# Nanobody substitutions against a bacterial XRE family transcriptional regulator

A phenylalanine on a helix, sharing the surface with a run of acidic residues, marks this site on the target, a bacterial XRE family transcriptional regulator. Every structure and outcome here comes from computer prediction, and none is measured.

Target sequence: MARPPIHPGEVLADELDELGFSANQLAQQIKVPANRISEIIRGRRGITGDTALRLGHWFQTSPEFWLNLQTAYDLRVAEQAAGEEINTLPVRPQQSTDAAQQPVM

Starting nanobody: EVQLVESGGGLVQAGGSLRLSCAASGFPVDSNFVGWYRQAPGKQRVVVASIYRAGVAEYANSVKGRFTISRDNAKNTVYLQMNSLKPEDTAVYYCARMRIARRDEPDSWGQGTQVTVSS

This is the structural model for those sequences.
């Protein structure tokens, strides 16, 4: 069984619960509409650059931390939806010296 | 009961490499935040790398490009690959289960492993 994708809202909810903060209190602190945070926590809204900057400032993380959580979620969802099909697609043709130089993702 | 046991420290010449291991028990590493901290003599303990749920890693600027955090979920173990070591990397390295909201007070610490980098 494949693991369910981890939405960044689960991480955000866990950290707010540890602090005893509500979604509304966080939204007030970072000056966003209250429903933005609650929708992220419920997994209905993704984290964008603006939200990542505000969360990074408030939590004292990099903003990239929050965007990377979103990216990992998006990739996992796509893998579950189409991963087997994608694995049957061709790869780029290899050149005779490719063994010394591998793609880095 | 949560335990973290570090290993892999030692004496190495500048430019060398070490791989630290953190064997965790009492919690799954792939469902928790785990970080590597270090404490140089006379300094406070600071985070240098962490790996979060979903496999997302974060690094302190001083170690980016040289250190890599990874994990083996089957062994419930977190690693820190340290390359291009410098004398200023000399410290006791600790593995810790942490939370973003309380990065200064992780939930659990290991005993630490000494890394000494000679010039």
């Amino acid at each position: 069984m494949a693991r369910p994708p981890i939405h960044p809202g689960e991480v955000l909810a866990d950290e707010l619960d540890e602090l005893g903060f509500s979604a509304n209190q966080l939204a007030q602190q970072i000056k966003v509409p209250a429903n933005r945070i609650s929708e992220i926590i419920r997994g209905r809204r993704g984290i964008t650059g603006d939200t990542a900057l505000r969360l990074g400032h408030w939590f004292q993380t990099s903003p990239e931390f929050w965007l990377n959580l979103q990216t990992a979620y998006d990739l996992r969802v796509a893998e579950q939806a189409a991963g087997e099909e994608i694995n049957t697609l061709p790869v780029r043709p290899q050149q005779s010296t490719d063994a010394a130089q591998q793609p880095v993702m | 009961e949560v335990q973290l046991v570090e290993s892999g420290g030692g004496l190495v010449q500048a430019g060398g490499s070490l791989r630290l291991s953190c064997a965790a028990s009492g919690f799954p590493v792939d469902s928790n935040f785990v970080g590597w901290y270090r404490q140089a003599p006379g300094k406070q303990r600071v985070v240098v790398a962490s790996i979060y749920r979903a496999g997302v890693a974060e690094y302190a600027n001083s170690v980016k490009g040289r250190f890599t955090i990874s994990r083996d979920n089957a062994k419930n173990t977190v690693y820190l690959q340290m390359n291009s070591l410098k004398p200023e990397d000399t410290a006791v390295y600790y593995c810790a289960r942490m939370r973003i909201a309380r990065r200064d007070e992780p939930d659990s610490w290991g005993q630490g492993t000494q890394v000494t980098v000679s010039s």

Numbering is sequential along each chain and follows no antibody scheme. Initially, the binder's CDR1 loop reaches target R3, V11 and E15, CDR2 lies across the phenylalanine, F65, and CDR3 meets E15 and E18. Each variant is compared with the template, the best design so far.

## I100H

Problem: Binder I100, in CDR3, rests against target E15, F59 and F65, and its backbone hydrogen-bonds to E15. Does I100H gain or lose predicted affinity?

Solution: It loses a great deal, and the template stays. No reliable pose emerges, but a polar ring probably suits the two phenylalanines poorly.

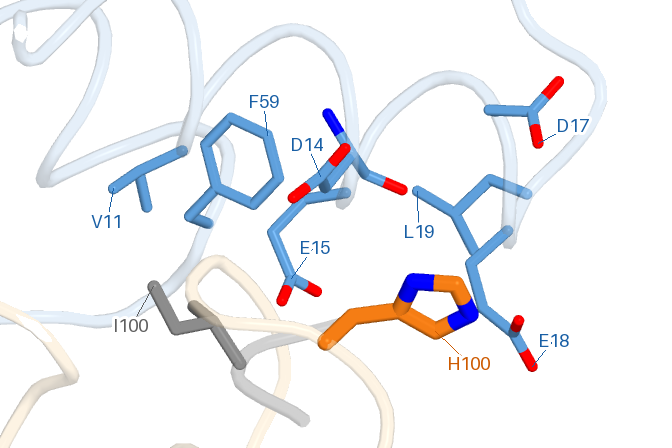
I100H overlaid on the template's pose near target E15 and F59, with the old side chain gray, the new one orange and target residues blue. Each close-up shows one of several predicted models, with close polar atoms joined by dashes; the description keeps to bonds found in a majority of the models.

## S31W

Problem: Binder S31, in CDR1, has no steady target contact. What happens to predicted binding with S31W?

Solution: It probably stays level, so S31 remains. The tryptophan grazes target R3 and P4, and a few contacts appear elsewhere, but the ring seemingly buries too little surface to matter.

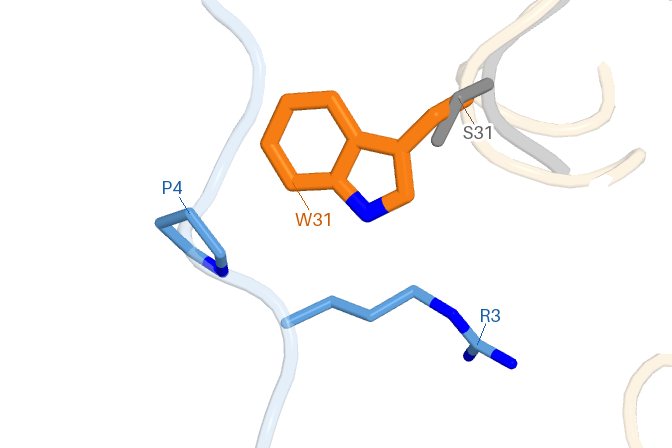
S31W beside target R3 and P4.

## V56Y

Problem: Binder V56, in CDR2, nestles against target F65, N68 and L69. Does V56Y make a better binder?

Solution: No, it is predicted to make a worse one, and V56 stays. The pose is uncertain, though tyrosine may be too bulky for the space valine fills.

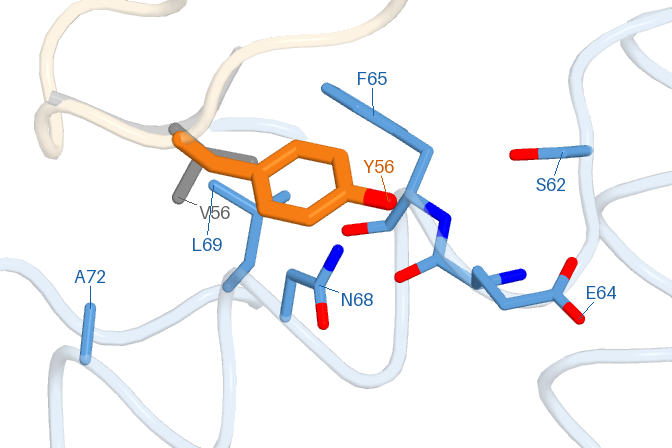
V56Y overlaid on the template's pose near target F65, N68 and L69.

## D30E

Problem: Binder D30, in CDR1, forms a salt bridge with target R3. Does D30E raise or lower predicted affinity?

Solution: Neither, so the template is unchanged. E30 keeps the bridge, suggesting that the longer acid fits in this setting. Elsewhere, binder Y52 gains target V11 and binder F33 loses target E15.

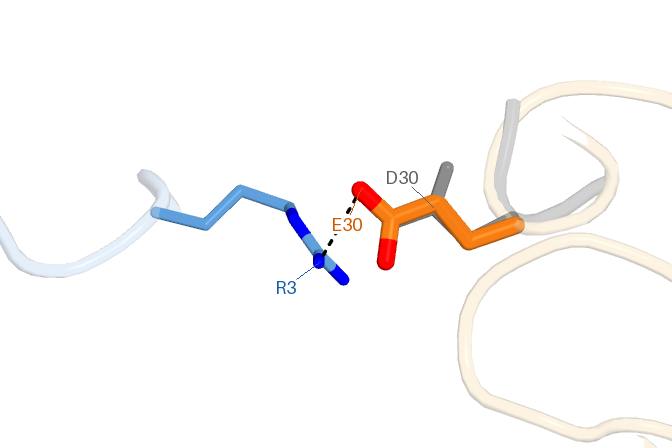
D30E beside target R3.

## I100N

Problem: Binder I100 offers a branched hydrocarbon to target F59 and F65. How does predicted binding respond to I100N?

Solution: It probably deteriorates, and I100 stays. The variant cannot be placed with confidence. Asparagine is near isoleucine in size, which points to polarity as the likely cost.

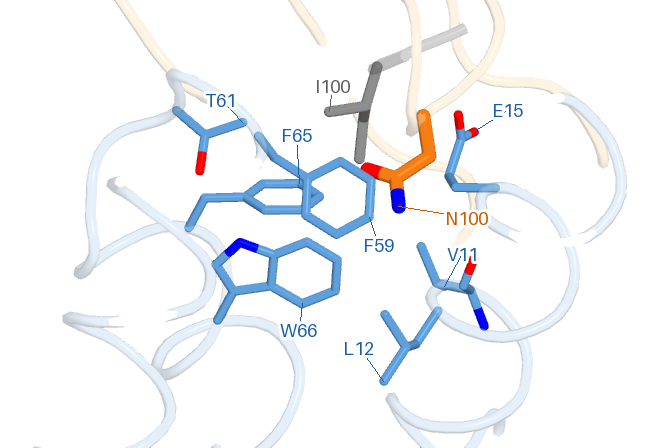
I100N overlaid on the template's pose near target E15, F59 and F65.

## R102G

Problem: Binder R102, in CDR3, lies along target E18 and pairs with its charge. Does R102G improve the binder?

Solution: No, predicted binding is weaker, and R102 stays. There is no dependable pose to inspect, but glycine removes the charged side chain and may also loosen the loop.

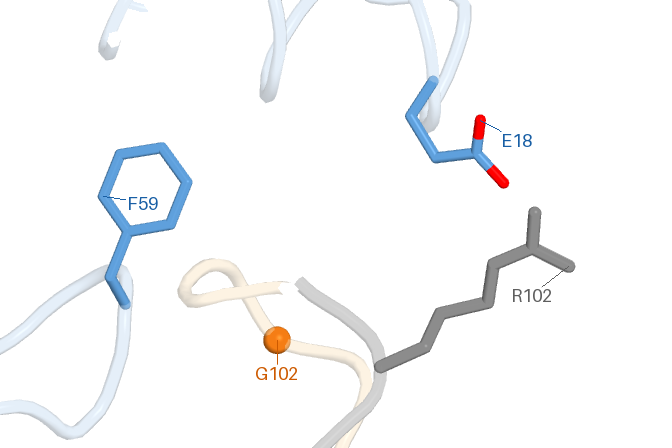
R102G overlaid on the template's pose near target E18 and F59.

## R99T

Problem: Binder R99, in CDR3, leans on target E15 and E18 and forms salt bridges with both. Does R99T gain or lose predicted affinity?

Solution: It gains, and this variant becomes the template. T99 touches E18 and makes neither bridge. Binder F33 shifts from target E15 to F65, binder Y52 shifts from F65 to V11, and binder E58 also meets F65. The shorter side chain may let the interface settle in a way that outweighs the lost bridges.

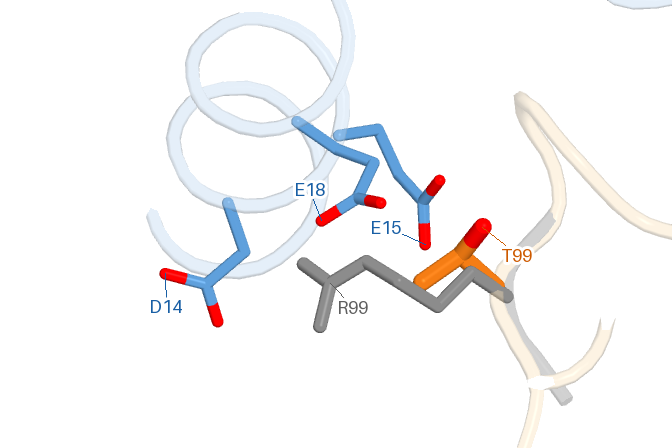
R99T beside target D14, E15 and E18.

## A54G

Problem: Binder A54, in CDR2, sits against target I6. What happens to predicted binding with A54G?

Solution: It probably deteriorates, so the substitution is dropped. G54 holds no steady target contact. Losing the methyl group, gaining backbone flexibility, or both could be responsible.

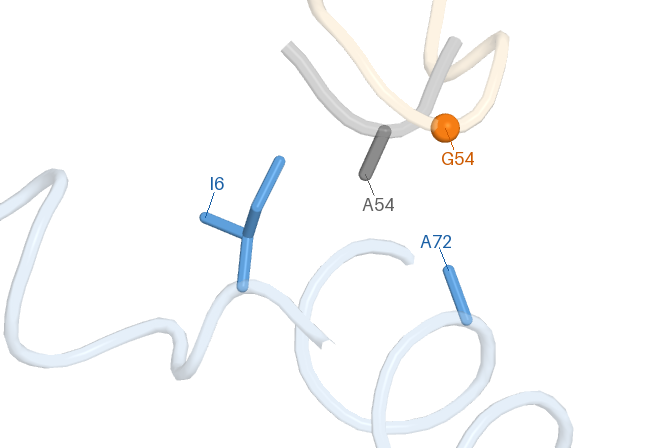
A54G beside target I6 and A72.

## A54S

Problem: A54S adds a hydroxyl to the binder methyl group that touches target I6. Does it make a better binder?

Solution: Yes, by prediction, and it joins R99T in the template. S54 only brushes target I6 and L69, while binder Y52 gains L69 and binder R53 loses its salt bridge to target D14. Together with the glycine result, this suggests that a small side chain helps, but the contacts do not clearly explain serine's advantage.

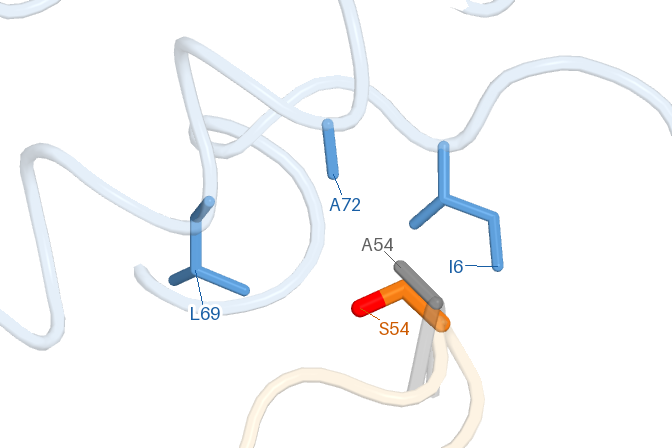
A54S beside target I6, L69 and A72.

## R102L

Problem: Binder R102 now hydrogen-bonds to the backbone of target E18, besides lying against it and pairing with its charge. Does R102L raise or lower predicted affinity?

Solution: It lowers it sharply, and R102 stays. L102 finds no lasting contact, and binder A101 loses E18, although binder R53 regains target D14. Hydrocarbon bulk apparently cannot replace arginine's charge and hydrogen bonding.

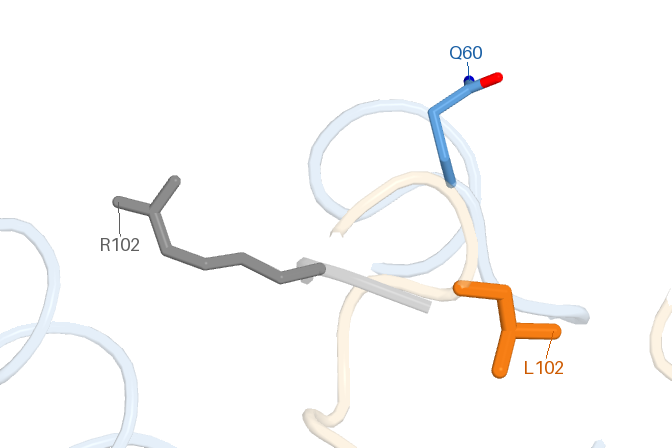
R102L near target Q60, with the old binder overlaid on the new pose.

## D30E on the A54S+R99T template

Problem: Binder D30 still forms its salt bridge with target R3. What does D30E do to predicted binding on this template?

Solution: Binding probably deteriorates, so D30 stays. E30 has no steady target contact, though binder R53 recovers its bridge to target D14. The intervening substitutions may have shifted the pose so that the longer acid, harmless earlier, no longer lines up with R3.

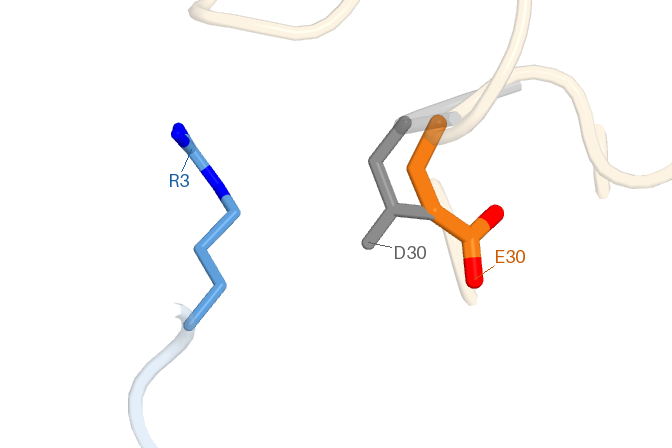
D30E with target R3 drawn.

## Y52D

Problem: Binder Y52, in CDR2, presses against target V11 and L69. Does Y52D make a better binder?

Solution: Yes, it is predicted to, and it enters the template. D52 touches target F65, and binder R53 switches its salt bridge from target E10 to D14. A smaller residue may relieve crowding, but the contacts do not explain why an acid suits such nonpolar neighbours.

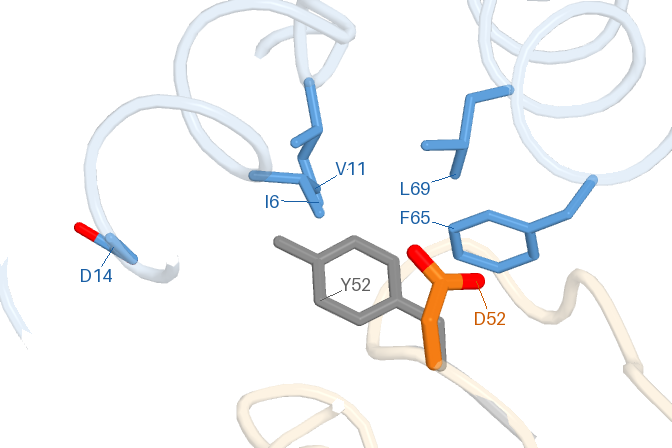
Y52D among target V11, D14, F65 and L69.

## I100L

Problem: Binder I100 now contacts target E15, F59, T61 and F65, and still hydrogen-bonds to E15 through its backbone. Does I100L gain or lose predicted affinity?

Solution: Neither, and I100 remains. Leucine loses F59 but keeps the other contacts and the hydrogen bond, so a similarly sized hydrocarbon seems sufficient.

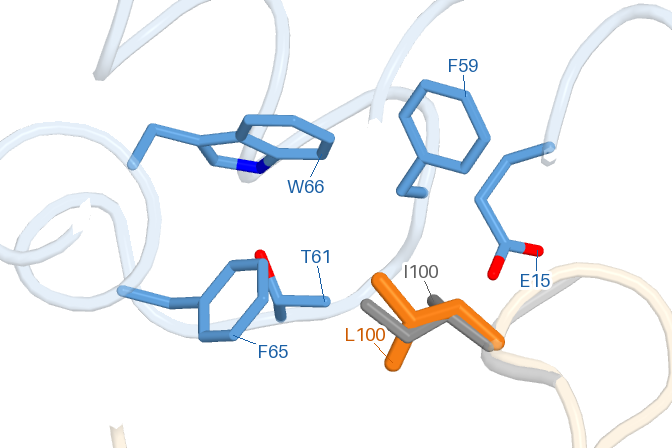
I100L among target E15, F59, T61 and F65.

## I100R

Problem: Binder I100 touches both the acidic E15 and the aromatic F59 and F65 of the target. What happens to predicted binding with I100R?

Solution: It probably deteriorates severely, and the template stands. No trustworthy pose results. As with histidine and asparagine, a polar group probably fits badly against the rings, even with an opposite charge nearby.

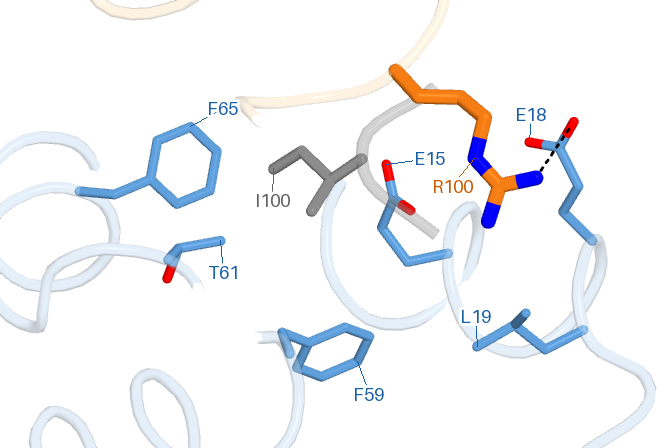
I100R among target E15, E18, F59 and F65.

## R102V

Problem: Binder R102 engages both the side chain and the backbone of target E18. Does R102V improve the binder?

Solution: No, it is predicted to be far worse, and R102 stays. The pose is unresolved. Valine, like glycine and leucine, cannot form the salt bridge, which is the likely common cause.

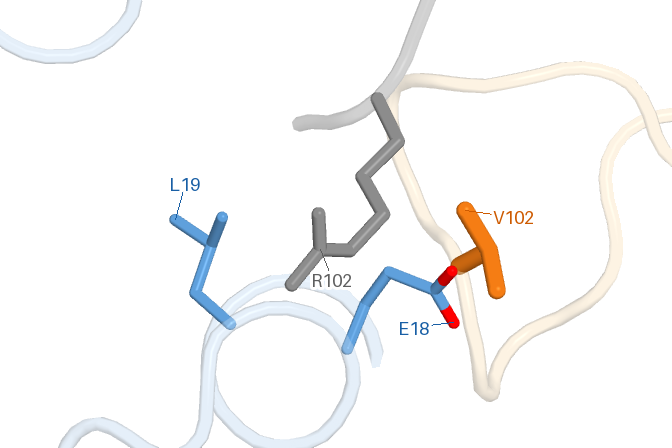
R102V overlaid on the template's pose near target E18 and L19.

## E58L

Problem: Binder E58, in CDR2, hydrogen-bonds to the backbone and side chain of target S62 and rests against F65. Does E58L raise or lower predicted affinity?

Solution: It lowers it greatly, so E58 stays. The variant has no reliable placement. Leucine might suit F65, but its side chain cannot accept hydrogen bonds from S62, which probably help anchor the loop.

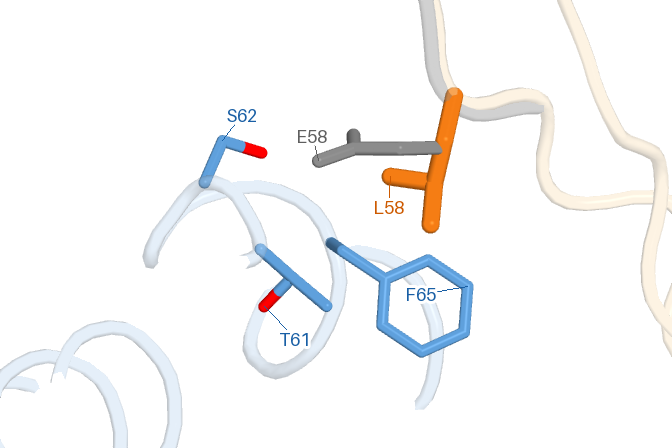
E58L overlaid on the template's pose near target T61, S62 and F65.

## Y52D+A54S+R99T

The best design overall carries Y52D+A54S+R99T. Its predicted binding is far better than the starting nanobody's, and its interface is modelled with moderate confidence.

Final nanobody: EVQLVESGGGLVQAGGSLRLSCAASGFPVDSNFVGWYRQAPGKQRVVVASIDRSGVAEYANSVKGRFTISRDNAKNTVYLQMNSLKPEDTAVYYCARMTIARRDEPDSWGQGTQVTVSS

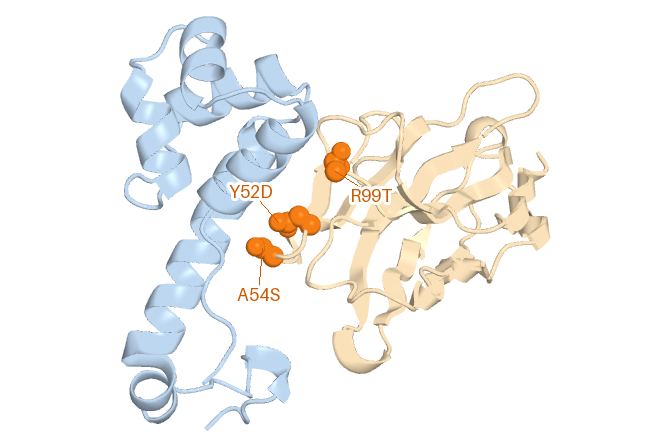
The whole final complex, with the target pale blue, the binder pale orange and the Y52D+A54S+R99T side chains as orange spheres.

In CDR3, the predictions favor isoleucine or leucine at binder position 100, against target E15 and F65, and arginine at 102 to hold E18. In CDR2, they favor glutamate at 58 to hydrogen-bond with target S62 and a compact valine at 56 against F65, N68 and L69. Aspartate at binder position 30 is the more dependable partner for target R3.

Around these anchors, the predictions prefer small polar residues: aspartate at 52, serine at 54 and threonine at 99. They argue against polar or charged residues at 100, glycine or hydrocarbon side chains at 102, leucine at 58, tyrosine at 56 and glycine at 54. Although the site is acidic, positive charge appears to help only where it fits, since arginine is favored at 102 and disfavored at 99 and 100.